Mutating a nanobody against a Klebsiella transcriptional regulator

The target is a helix-turn-helix transcriptional regulator from Klebsiella: MNIKPSGELGKKLKSIRVSEGISQSVLSDLTGISISTIKKYESGIIEPGGVTLRRFTTHQSFKKYTLWLMSDETSEAAGQVAPRLNFDEGDTNEH

The starting nanobody, numbered sequentially along its chain, is: DVQLVESGGGLVQPGGSLRLSCAASESISSDSARAWYRQGPGEQRELVAVILKSDTLNYADSVKGRFTISRDNAKNMVYLLMSNLRPEDTAVYYCNRDDKPPWGQGTQVTVSS

Predicted starting complex, target first:
């Protein structure tokens, strides 16, 4: 069985967005993908297709995640990284 | 809530430069993106520049090569250096972490000869 679980790419796209500290609205502005479609990807209702993936993999702000997004790999020498999630999506402290 | 206050606008000749500043009323986590928006007469507010948490920069096509966003997290400041200004850059400029209310009063930039 070679088919990835439903929603895996959407979760990765969400990880990229959250790691950069931006809302779905700002992501929509940067990528041209509607907020409604972004919500569907991130919730797993639909899978991102090739056009969506190309928007991320060619985007100046997100192309550094291309290797990770497509293959779960990184390469420091090629400037290819995984998103770093070191805060909660809402608030990271109780103060 | 954190208040964001814009300053540094003014009247400038075409080709001129301005540096806008955005002061926060309290510390903002370095885990947040910071952005500049603008709203021209009769226009909807548009994203002009954003500095992502990773310090990756993104600019509207209309300002690429002319505007530079930067931040100083120690001072809770974000800046927009605008050079080679054109009449179409005339707008009220706002800083915001998210494209959501509340918005500050903004700072007016007018490019006119």
């Amino acid at each position: 069985m070679n088919i990835k679980p439903s929603g895996e790419l959407g979760k990765k796209l969400k990880s990229i967005r959250v790691s950069e500290g931006i809302s779905q609205s700002v992501l929509s502005d940067l990528t041209g993908i509607s907020i409604s479609t972004i919500k569907k990807y991130e919730s797993g209702i639909i899978e991102p297709g090739g056009v969506t993936l190309r928007r991320f993999t060619t985007h100046q702000s997100f192309k550094k995640y291309t290797l990770w997004l497509m293959s779960d790999e990184t390469s420091e020498a090629a400037g290819q990284v995984a998103p770093r999630l070191n805060f909660d999506e809402g608030d990271t402290n109780e103060h | 809530d954190v208040q964001l206050v814009e300053s540094g606008g003014g009247l400038v000749q075409p080709g001129g430069s301005l540096r806008l500043s955005c002061a926060a009323s309290e510390s903002i986590s370095s885990d947040s993106a910071r952005a500049w928006y603008r709203q021209g007469p009769g226009e909807q507010r548009e994203l002009v520049a954003v500095i992502l948490k990773s310090d990756t920069l993104n600019y509207a096509d209309s300002v690429k090569g002319r505007f530079t966003i930067s931040r100083d997290n120690a001072k809770n400041m974000v800046y927009l250096l605008m050079s080679n200004l054109r009449p179409e850059d005339t707008a009220v400029y706002y800083c915001n972490r998210d494209d959501k209310p509340p918005w500050g009063q903004g700072t007016q930039v007018t490019v006119s000869s």

Nothing here is measured; every structure and every effect on binding is a computed prediction.

Carrying S54->P, T56->W and D98->E, the binder is predicted to bind far worse than the starting design. The original side chains all make hydrogen bonds: S54 in CDR2 to target E20 and K64, T56 to K64, and D98 in CDR3 to target S23. The variant has no reliable pose, perhaps partly because proline lacks both serine's hydroxyl and a backbone NH.

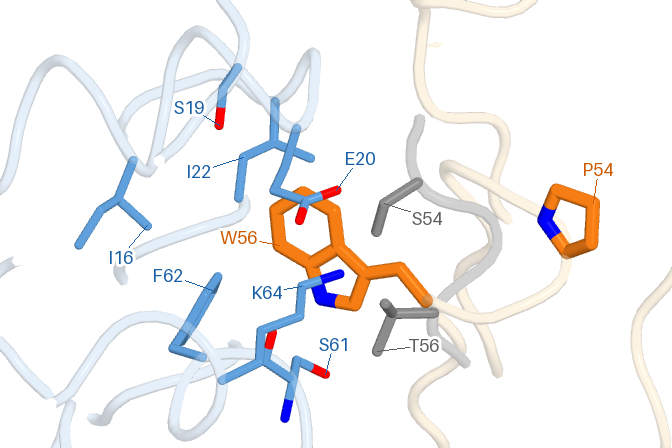
T56->W and S54->P are overlaid on the earlier pose near target E20, S61 and K64, with old side chains gray, new ones orange and target residues blue. In every panel, a dashed line is a polar contact in that particular model; the text follows the consensus of the predictions, so the two can differ.

The sequence containing S54->F and N58->R is expected to bind much more loosely. In CDR2, N58 lies against target L30 and hydrogen-bonds to S61. No dependable complex emerges, suggesting that large side chains fit poorly in place of these small polar ones.

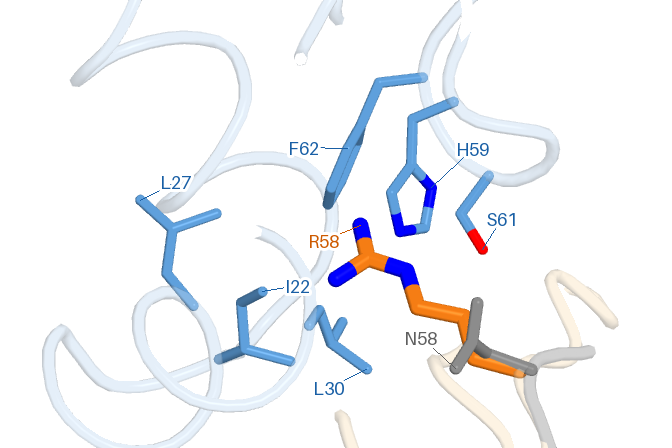
N58->R is overlaid on the earlier pose near target L30, H59 and S61.

N58->L and D98->E in the binder likely make it far poorer than the starting design. Leucine cannot reproduce the hydrogen bond to target S61, and glutamate's extra length may misplace the group that bonds to S23. The binder's placement is too uncertain to tell.

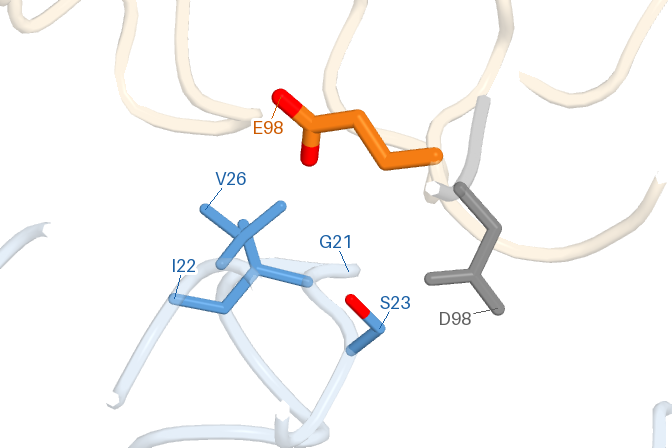
D98->E is shown near target G21, S23 and V26.

For the variant with D98->N and K100->R, the predicted result is a gain in binding. Where D98 bonds only to target S23, N98 hydrogen-bonds to the backbone of G21 and S23 and rests against I22 and S23. Unlike a carboxylate, its amide can donate to backbone carbonyls. R100 merely grazes S23, where K100 had no stable contact, so N98 seems the likelier cause. This becomes the best design so far.

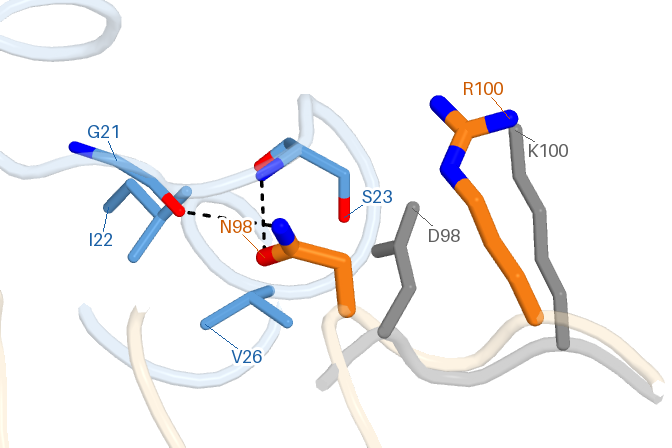
D98->N and K100->R are shown with target G21, I22 and S23.

The predicted effect of V50->I and N58->F on affinity is detrimental. In CDR2, V50 sits against target L30, whereas I50 only brushes I22, V26 and L30. F58 contacts target L30, H59 and Q60 but gives up asparagine's hydrogen bonds to H59 and S61, a loss that the added nonpolar contact may not repay.

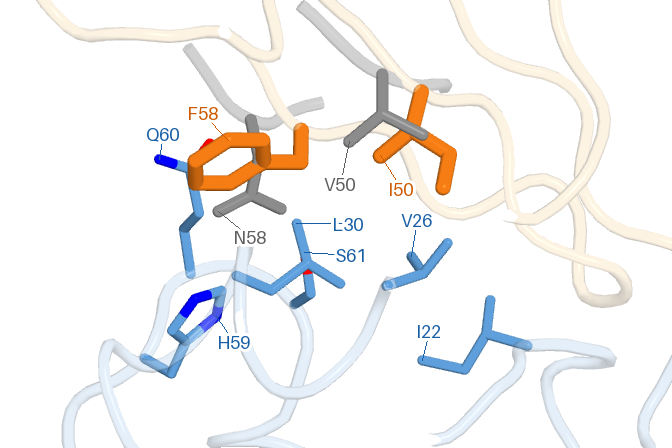
N58->F and V50->I are shown with target V26, L30, H59 and S61.

After L52->D, N58->S and N98->T, predicted binding deteriorates sharply, and no pose can be trusted. L52 in CDR2 lies against target E20, so aspartate there could bring like charges together. Serine and threonine may also be too short to replace the asparagines' hydrogen bonds.

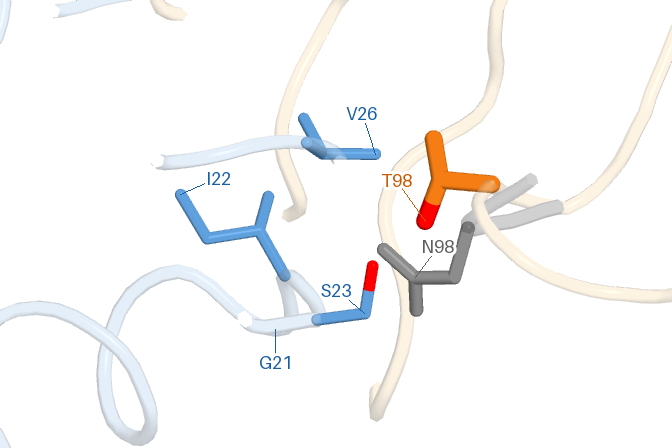
N98->T is overlaid on the earlier pose near target G21, I22 and S23.

With V50->S, L52->F and K53->N, the binder is expected to bind far worse than the best design so far. These CDR2 positions normally cover target L30 and E20, with K53 also bonding to E20 backbone to backbone. The complex is unresolved, though serine plausibly offers L30 too little nonpolar surface.

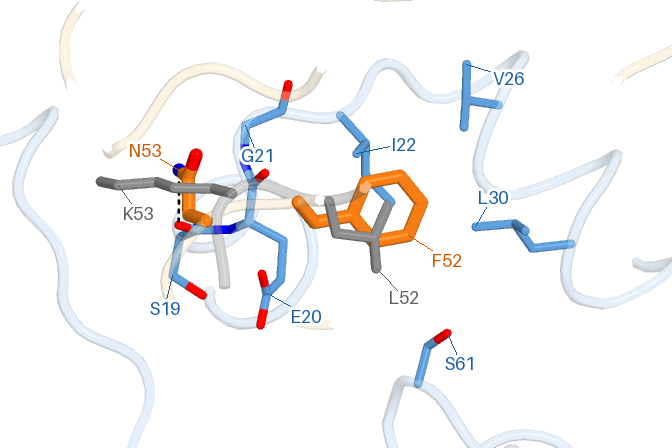
L52->F and K53->N are shown near target E20, G21 and I22.

The sequence containing S32->L and T56->I binds much more loosely in the prediction. Position 32 in CDR1 only skims target G21, before and after. I56 touches target S61 and K64 but lacks the hydroxyl with which T56 bonds to S61, which may account for some of the loss.

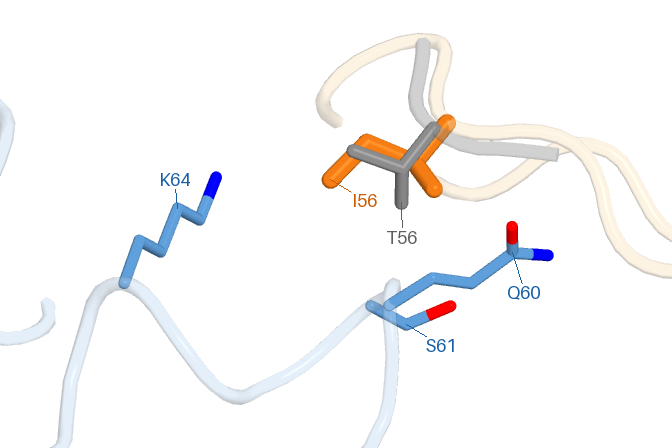
T56->I is shown with target Q60, S61 and K64.

V50->W, S54->G and L57->Q likely give a far poorer binder, and its pose is uncertain. Tryptophan may crowd target L30, and glycine removes the hydroxyl that bonds to E20 and K64. L57 in CDR2 had only a glancing contact with target S61 to lose.

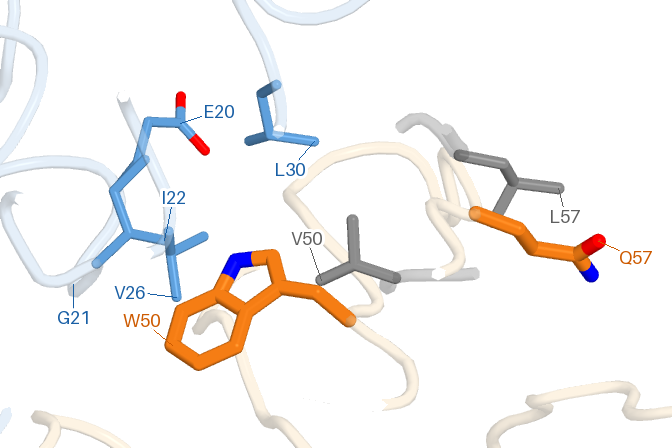
V50->W and L57->Q are shown in a view of target I22, V26 and L30.

When S32->N and T56->S are examined, the computed result is a gain in binding. S56 preserves threonine's hydrogen bond and contact with target S61, while N32 still just skims G21. Nearby, binder D31 gains a hydrogen bond to target N86, although the mutated residues' own contacts do not explain the improvement. This is now the best design so far.

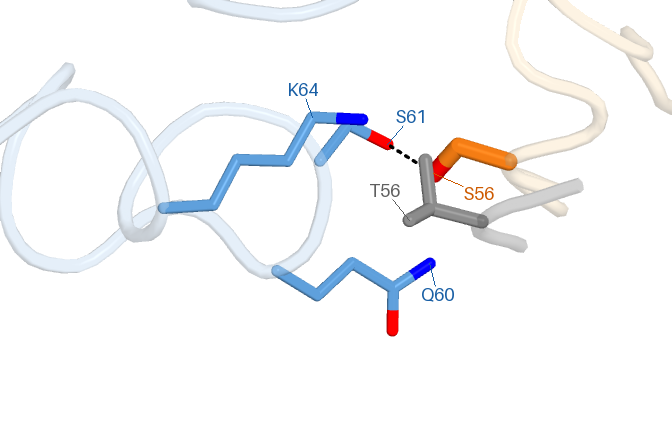
T56->S is shown with target Q60, S61 and K64.

The expected effect of A33->L, S54->Y and N98->F on affinity is strongly detrimental. A33 in CDR1 bonds backbone to backbone with target G21, a close approach that may leave little room for leucine. The aromatic rings also displace small groups that bond to target E20, K64, G21 and S23. No convincing pose results.

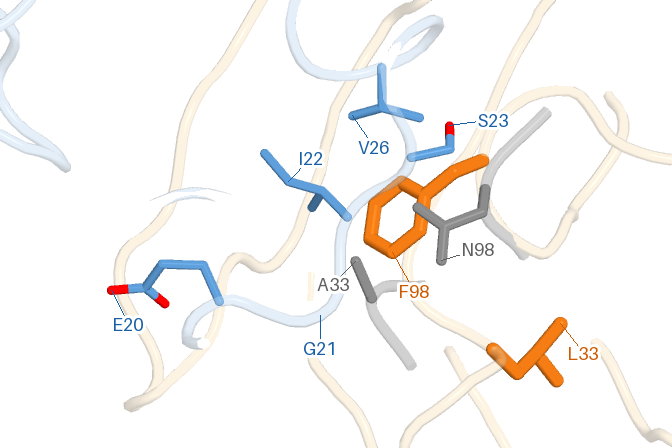
N98->F and A33->L are overlaid on the earlier pose near target G21, I22 and S23.

Modelled binding after A33->V, L52->F and L57->M deteriorates greatly. V33 touches target G21 and I22, and F52 reaches beyond E20 to I22, L30, S61 and F62. However, the backbone bonds from position 33 to target G21 and from 57 to Q60 disappear, as does binder S54's bond to K64. The extra bulk may push the loops out of register.

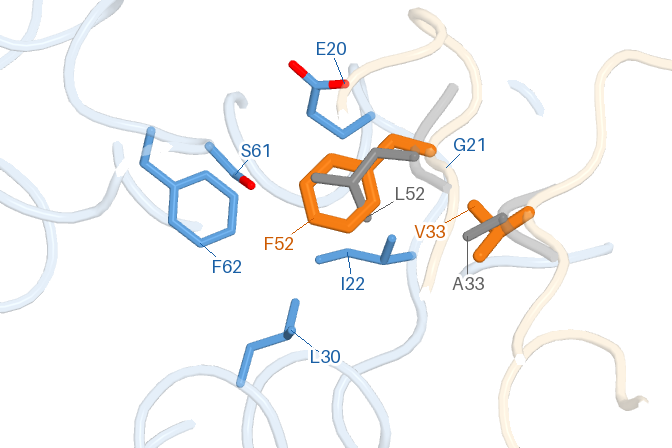
L52->F and A33->V are shown with target E20, G21, I22 and F62.

Carrying L57->Y, D99->S and R100->N, the binder is predicted to bind far worse. Y57 keeps the backbone bond to target Q60, and position 100 has no lasting contact either way. In CDR3, S99 loses aspartate's hydrogen bond to target S25, which seems to matter more than relieving the like charge near target D29.

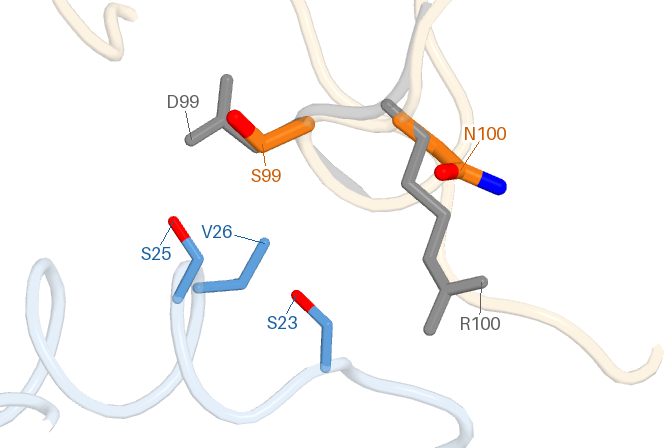
D99->S and R100->N are shown near target S23, S25 and V26.

The sequence containing V50->Y and D99->S is expected to hold the target much more loosely. Y50 meets target V26 instead of L30, and S99 again fails to bond to S25. Binder D31 also loses target N86, as in the previous trial. The repetition casts suspicion on S99 without isolating it.

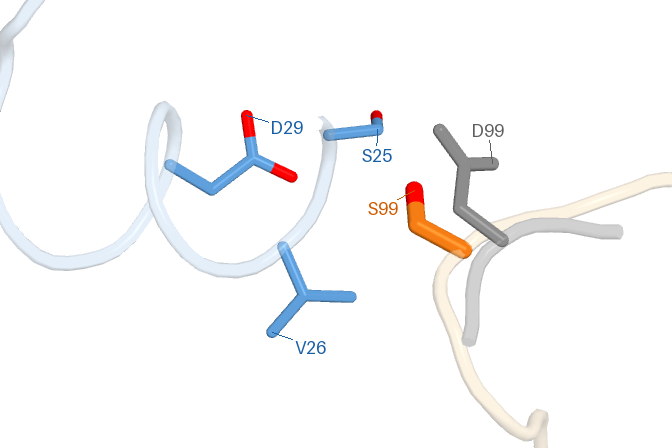
D99->S is shown with target S25, V26 and D29.

V50->Y and L57->Y in the binder likely make it far poorer than the best design so far. Neither valine's contact with target L30 nor the backbone bond to Q60 can be followed, because no reliable pose is found. Since D99 is intact here, the tyrosines appear unfavorable even without S99.

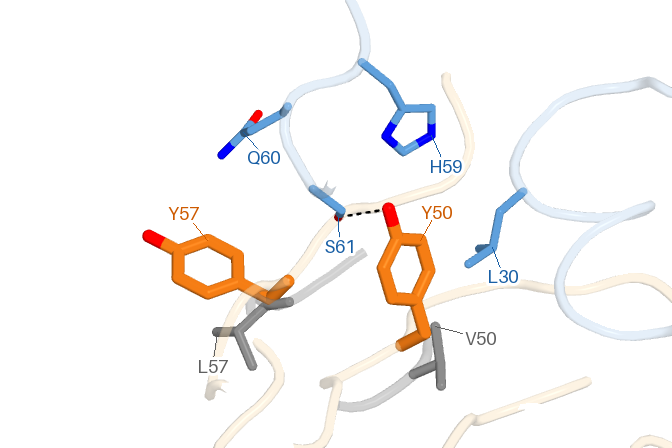
V50->Y and L57->Y are shown near target L30, H59 and Q60.

For K53->L, S56->D and N58->D, the predicted result is a large loss of binding. L53 keeps the backbone bond to target E20 and adds contact with G21, while D58 retains the bonds to H59, Q60 and S61. D56 trades its bond to S61 for a salt bridge with target K64 but sits near E20, where repulsion may outweigh that attraction.

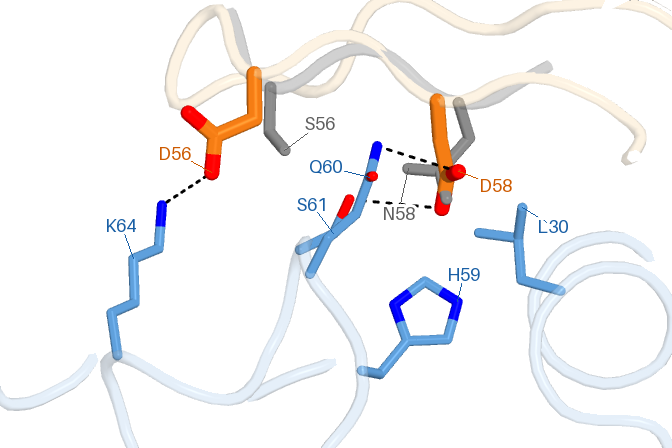
N58->D and S56->D are shown with target H59, Q60, S61 and K64.

The computed effect of D31->R, K53->L and L57->R on affinity is beneficial. In CDR1, R31 replaces the bond to target N86 with contact against F87 and a hydrogen bond to the D88 backbone, which suits arginine's long, donor-tipped side chain. L53 again adds contact with target G21, and R57 keeps the backbone bond to Q60. Binder N58 loses its bond to H59. The mutations share the credit, and all are kept.

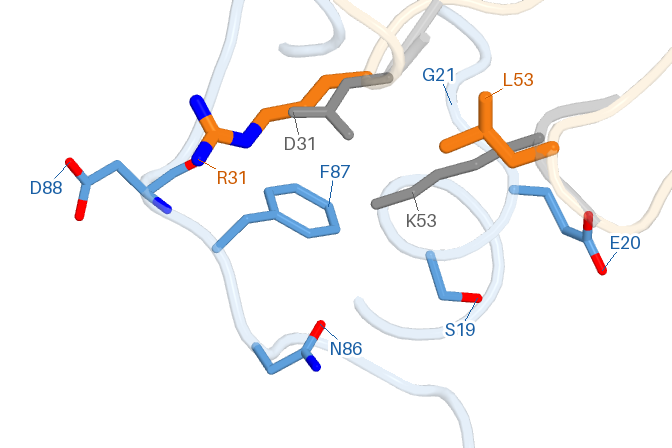
K53->L and D31->R are shown with target E20, G21, F87 and D88.

That variant is the best overall and is predicted to bind far better than the start. It combines D31->R, S32->N, K53->L, T56->S, L57->R, D98->N and K100->R: DVQLVESGGGLVQPGGSLRLSCAASESISSRNARAWYRQGPGEQRELVAVILLSDSRNYADSVKGRFTISRDNAKNMVYLLMSNLRPEDTAVYYCNRNDRPPWGQGTQVTVSS

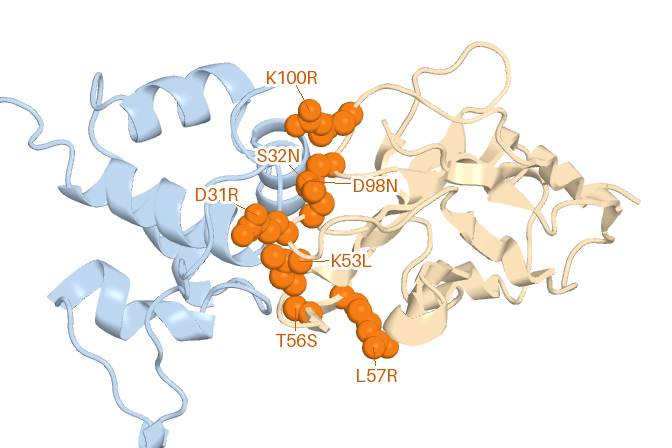
The final complex is shown with the target pale blue, the binder pale orange and the changed side chains as orange spheres.

The predictions favor a binder that hydrogen-bonds closely to the target's E20 to S23 stretch, using a small A33, the backbone of position 53, the hydroxyl of S54 and the amide of N98. They favor a hydroxyl at 56 for target S61, asparagine at 58 for Q60 and S61, and aspartate at 99 for S25. Modest aliphatic residues, V50 and L52, suit the contacts with target L30 and E20. Arginines at 31 and 100 reach target F87, D88 and D91, with R100 forming a salt bridge to D91 in the final model.

The predictions disfavor aromatic bulk at 50, 52, 54, 58 and 98, larger residues at 33, acids at 52 and 56 near target E20, and extra contact bought at the expense of hydrogen bonds. Because every trial combines mutations, these preferences for individual positions remain inferences.